# A minibinder interface with NosL

The target is the nitrous oxide reductase accessory protein NosL from Acidobacteriota, or possibly one domain of it.

Target sequence: MRRLALVLKRRIALSALAVFFAGACSSVTPLPIHAGDLCFRCRRPIVDTRLAAQTIGGGLASNFRTPGCLAKYLADHPAEVNIVFVTDYASGKMLLAQSAVFVPTLDRDNGERDYIAFRDRAAANTEAMARQTSPVLWIDVLGQAKSDQRGN

Starting binder, 82 residues: MKISEGMKLEIEQKEDYLSVFVENASGKEFLFRIYEKNGYYGVSQIFKDADDPDVEEEILLNVFDTFDEAIDFIIRFAEKSQ

The site includes a target helix spanning W138 to R150, a loop around P78 and V81, nearby I83, L96 and Q98, and an N-terminal loop around F21. All structures and outcomes here are predictions, untested by experiment. Each round changes the working design, the best binder so far, and is compared with it.

## The N-terminal loop of the target

Round 1 combines E29V and F47K, in binder strands 3 and 4, for a predicted loss. E29 grazes target F21 and F47 rests against target C25, whereas the variant cannot be placed reliably. Trading an aromatic ring for a charge may cost a nonpolar contact, but the two effects are not separated.

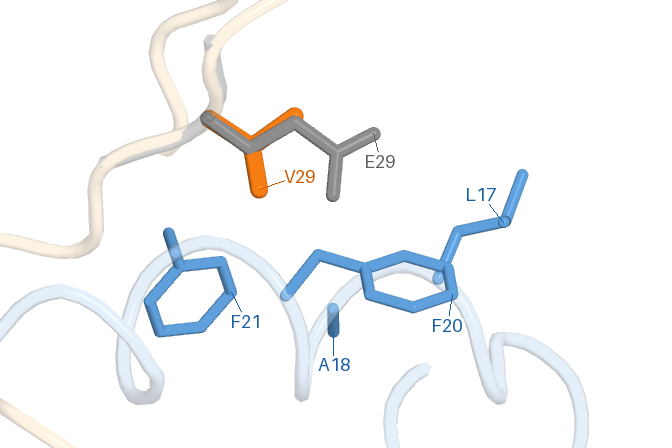
E29V overlaid on the earlier pose near target L17, A18, F20 and F21, with the old side chain gray, the new one orange and target residues blue. Only one of the repeated predictions is pictured each time, with dashes for its possible hydrogen bonds; the text counts only contacts that most of the models share.

In round 2, the loop change A50E leaves predicted binding about the same. Unlike alanine, the glutamate brushes target A18 and F20, while binder Y40 loses contact with target K146. The change is not kept.

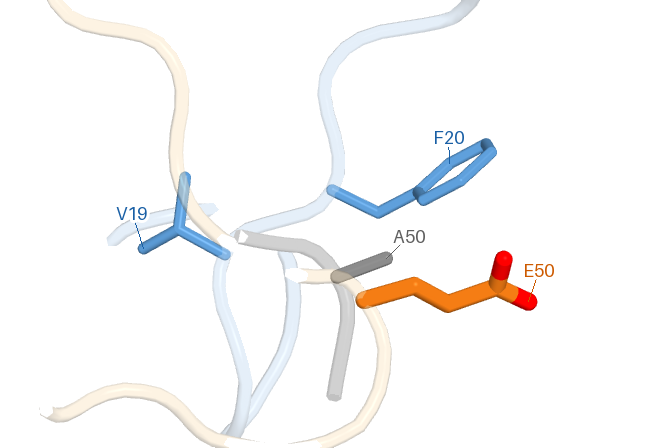
A50E beside target V19 and F20.

## The target helix and its flanks

Round 3 makes V63F in strand 5, and the binder is less likely to bind, by the model. Valine sits against target L142, and phenylalanine yields no dependable pose, suggesting too little room for a ring.

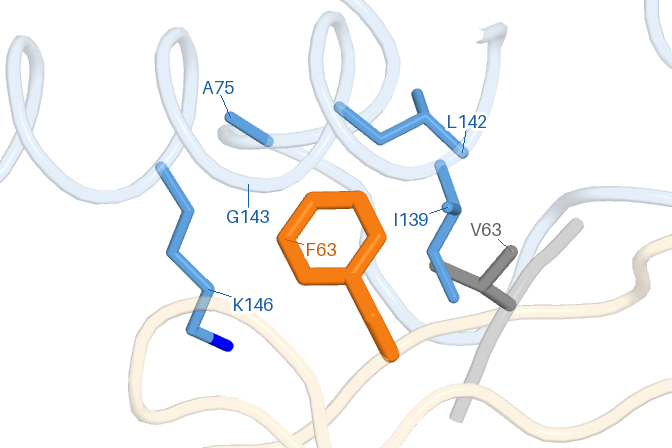
V63F among target A75, I139, L142, G143 and K146.

Round 4 pairs Y35F in strand 3 with F64V in strand 5, giving a predicted loss. Y35 lightly touches target I139 and F64 lies against target P78. The variant's placement is uncertain, and either the missing hydroxyl or the smaller side chain at 64 could be responsible.

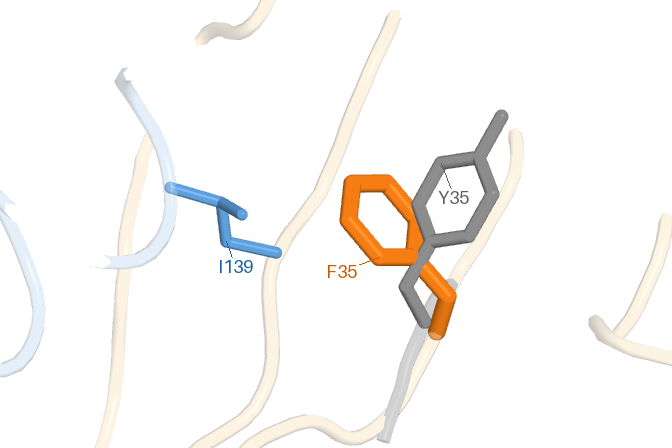
Y35F overlaid on the earlier pose beside target I139.

Round 5 introduces Y40F in strand 4 and S81A in the binder's helix, giving a predicted gain. Tyrosine contacts target G143 and K146 and hydrogen-bonds to the G143 backbone. Phenylalanine gives up that bond and, in a shifted pose, meets target I139 and G143, a nonpolar surface that may suit it better. Position 81 has no steady contact before or after, although alanine could stabilize the helix. Both changes enter the working design.

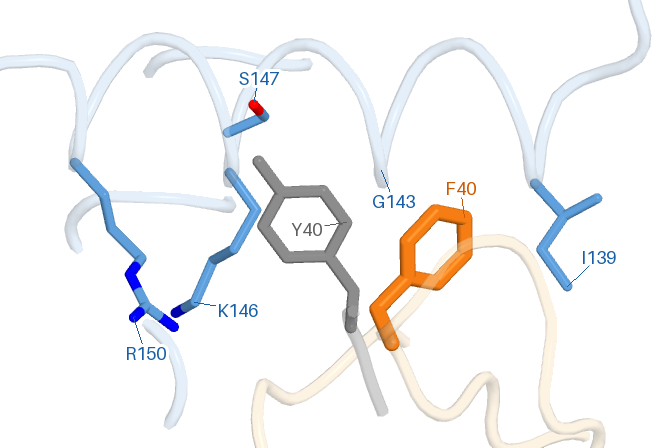
Y40F with target I139, G143, K146, S147 and R150.

In round 6, F40N and F47D in strand 4 produce a large predicted loss. F40 contacts target I139 and G143, and F47 now lies against target G23. The variant has no reliable pose, plausibly because small polar groups replace two broad nonpolar faces.

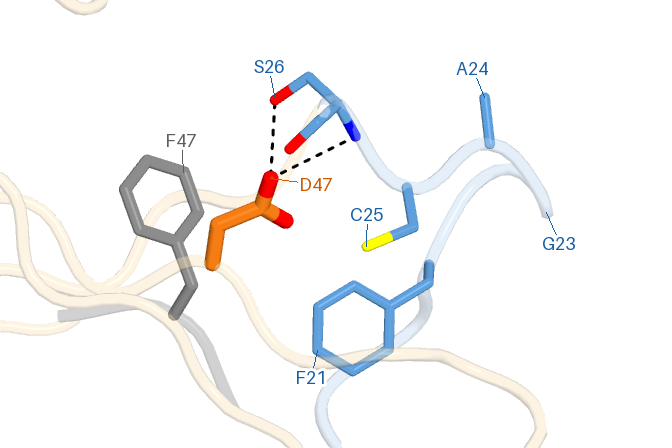
F47D near target F21, G23, A24, C25 and S26.

## Binder strands 4 and 5

With I59Q in strand 5, round 7 makes binding less likely, by the model. Isoleucine only skims target I83 and Q98 in this pose, yet glutamine leaves the complex uncertain. Such light contacts explain little, though the branched hydrophobic residue may also support its own strand.

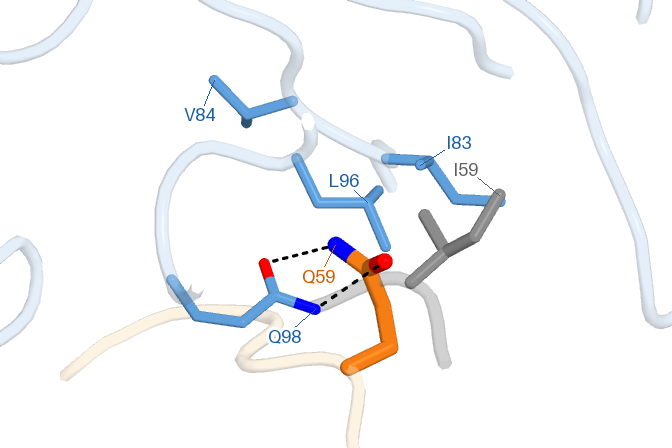
I59Q beside target I83, V84, L96 and Q98.

In round 8, D54S in a loop and L60M in strand 5 produce a large predicted gain. Leucine contacts target W138, I139 and L142. As the pose shifts, methionine meets target Q98, W138 and I139, and its flexible, unbranched chain may fit this largely hydrophobic patch better. Position 54 makes no steady contact in either form, but removing its charge could contribute. Both changes are carried forward.

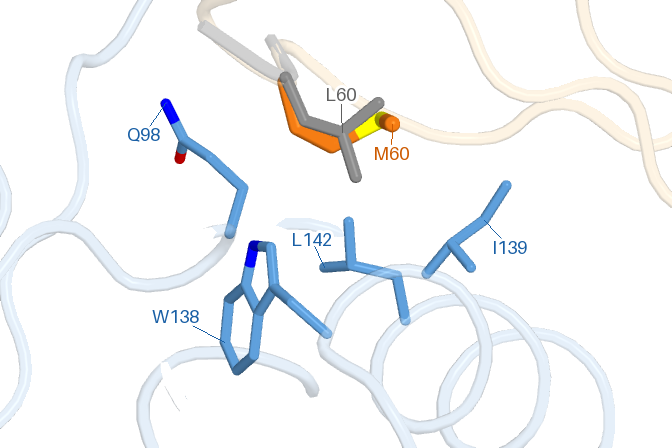
L60M with target Q98, W138, I139 and L142.

Round 9 tests G42F in strand 4 with E58R in strand 5, and the design is much less likely to bind, by the model. Glycine scarcely reaches target I139, whereas phenylalanine contacts target I139, L142 and G143. Position 58 keeps its backbone hydrogen bond to target Q98. The pose shifts and adds contacts, including a salt bridge from binder D65 to target K146, but F40 leaves target G143 and M60 leaves target Q98. The ring may displace its neighbors, although the charge reversal could also matter.

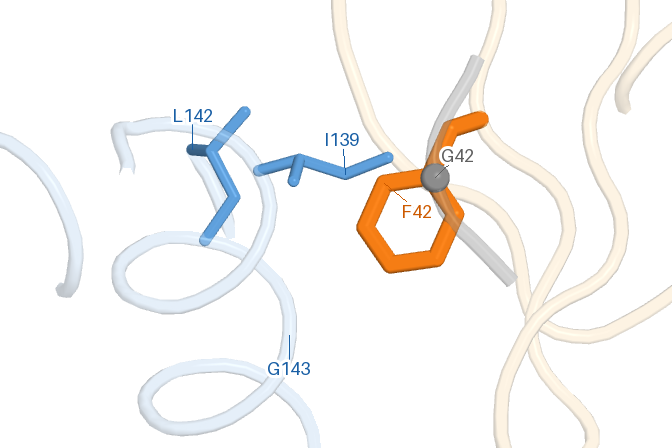
G42F beside target I139, L142 and G143.

Round 10 combines F40L and N62K, with a large predicted loss. In the working design, F40 spans target G143, K146, S147 and R150, while N62 in strand 5 hydrogen-bonds to the backbone of target L74. The variant cannot be positioned with confidence. Leucine may cover less of the helix, and lysine may be too long to reproduce the bond.

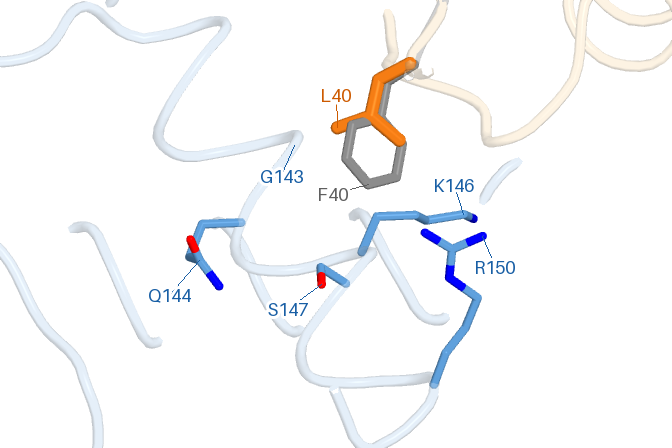
F40L overlaid on the earlier pose near target G143, Q144, K146, S147 and R150.

## The periphery and the target loop around V81

Round 11, with I3M in a loop and E23Q in strand 2, is neutral in the prediction. Neither position holds a steady target contact before or after. Binder K37 gains contact with target I139, but the working design stays as it is.

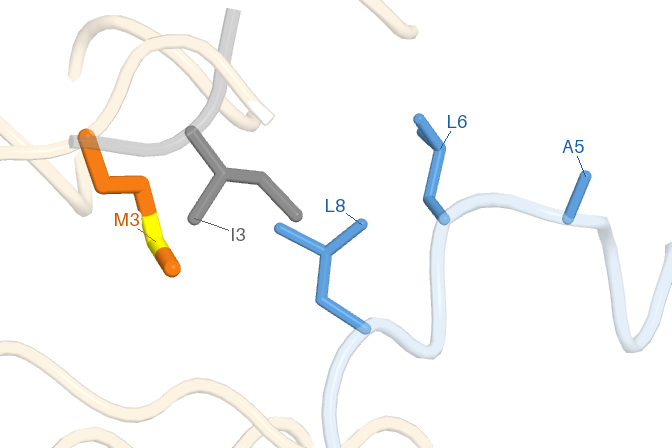
I3M near target A5, L6 and L8.

Round 12 makes L61Y in strand 5, and the design is much more likely to bind, by the model. Leucine only grazes target L74, V81 and N82, while tyrosine settles against V81 and N82. The pose shifts, adding contacts from binder K37 to target I139 and from M60 to target L142. The larger ring probably fills space that leucine leaves open, with a hydroxyl suited to a partly polar loop. This single change is kept.

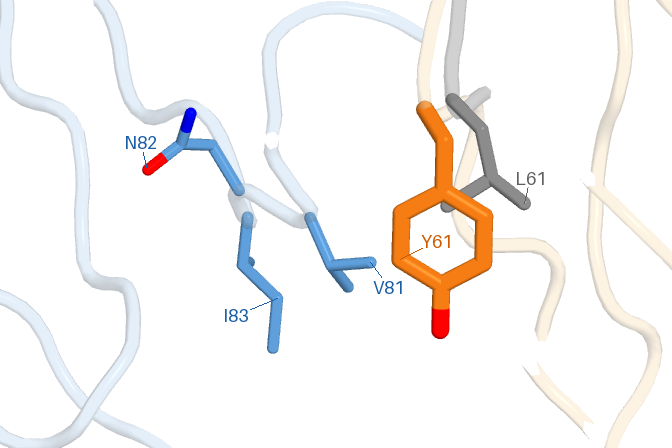
L61Y with target V81, N82 and I83.

In round 13, Q13L in strand 1 and A50N in a loop make little predicted difference. Both positions go from no steady contact to a glancing one, with target M1 and F21 respectively. The pose shifts and binder E29 loses target F21. Neither change is retained.

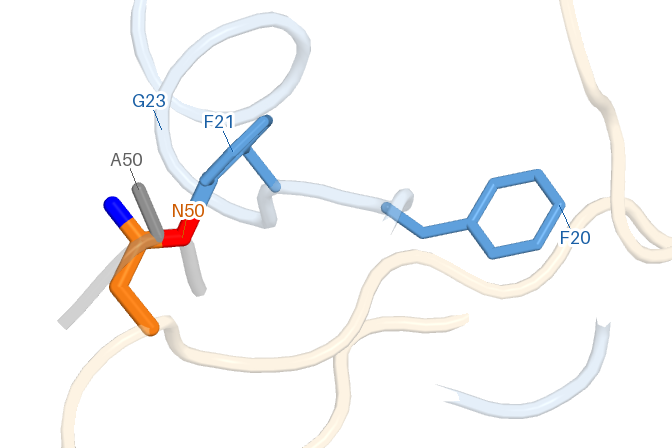
A50N beside target F20, F21 and G23.

Round 14 tries V55I in strand 5, leaving predicted binding essentially level. Neither side chain steadily engages the target, and binder K48 replaces E29 against target F21, apparently an even trade. Valine stays.

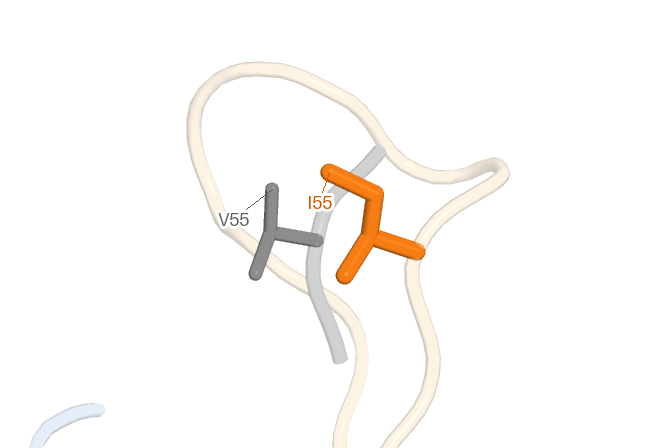
V55I, with no target residue close enough to be drawn.

## Polar contacts

Round 15 pairs E57D with N62K in strand 5, and the predicted loss is large. E57 only brushes target S26 and L96, while N62 bonds to the target L74 backbone. No trustworthy pose emerges for the variant. N62K is the likelier cause, since it also appears in round 10, but it is not isolated in either round.

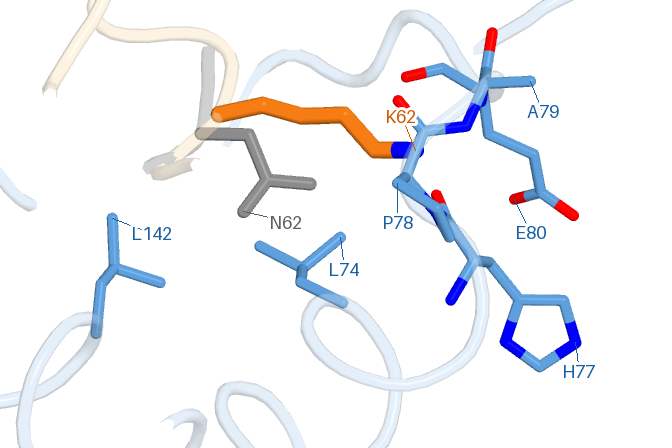
N62K overlaid on the earlier pose near target L74, H77, P78, A79, E80 and L142.

In round 16, K37R in strand 3 and K80R in the helix leave the design about as likely to bind, by the model. R37 preserves lysine's contact with target I139 and its salt bridge to target D140. K80 has no steady partner, whereas R80 hydrogen-bonds to the target A79 backbone in a shifted pose. The extra bond brings no evident benefit, and neither change is kept.

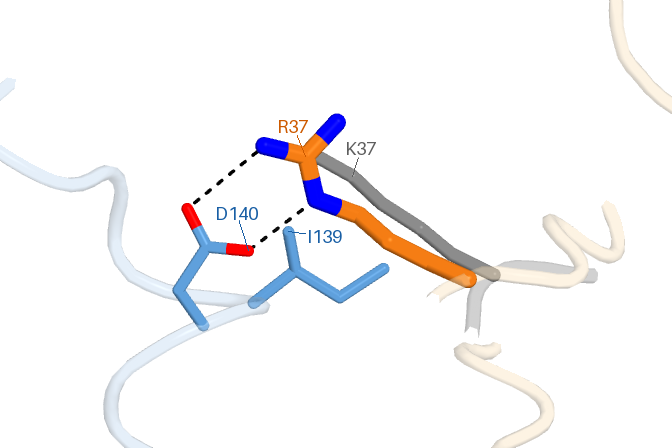
K37R beside target I139 and D140.

## The whole interface

The best design comes from round 12 and carries Y40F, D54S, L60M, L61Y and S81A. Its interface is confidently predicted, and by the model it is far more likely to bind than the starting binder.

Final sequence: MKISEGMKLEIEQKEDYLSVFVENASGKEFLFRIYEKNGFYGVSQIFKDADDPSVEEEIMYNVFDTFDEAIDFIIRFAEKAQ

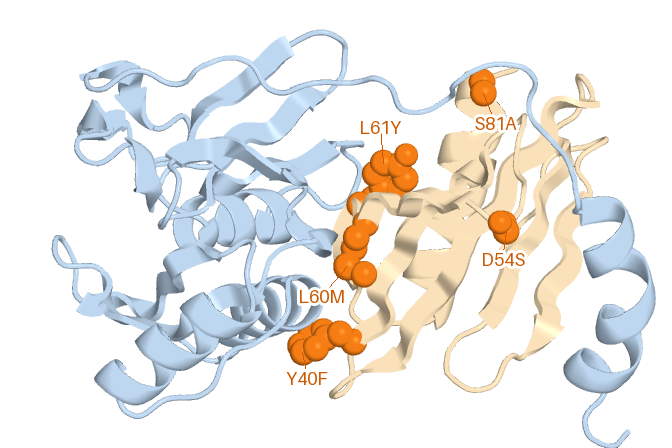
The final complex, with the target pale blue, the binder pale orange and side chains that differ from the start as orange spheres.

The predictions favor an interface centered on binder strand 5, with hydrophobic I59 against target I83 and L96, flexible M60 against target W138, I139 and L142, and aromatic Y61 against target V81 and N82. They also favor compact V63 beside target L142 and, probably, a short amide at 62 to bond with the target L74 backbone.

Around this strand, the favored design sets phenylalanines at 40 over target G143, at 47 by target C25 and at 64 by target P78. These preferences, like that for M60, rest on paired changes. Binder F73 and F77 cover target V81, lysine or arginine at 37 pairs with target D140, and binder D65 pairs with target R150.

The predictions argue against a bulky ring at 63 and glutamine at 59, and less directly against bulk at 42, lysine at 62 and giving up the rings at 40, 47 and 64. Added contacts alone are a poor guide, since the predicted gains all accompany changes to nonpolar or aromatic side chains already facing the target.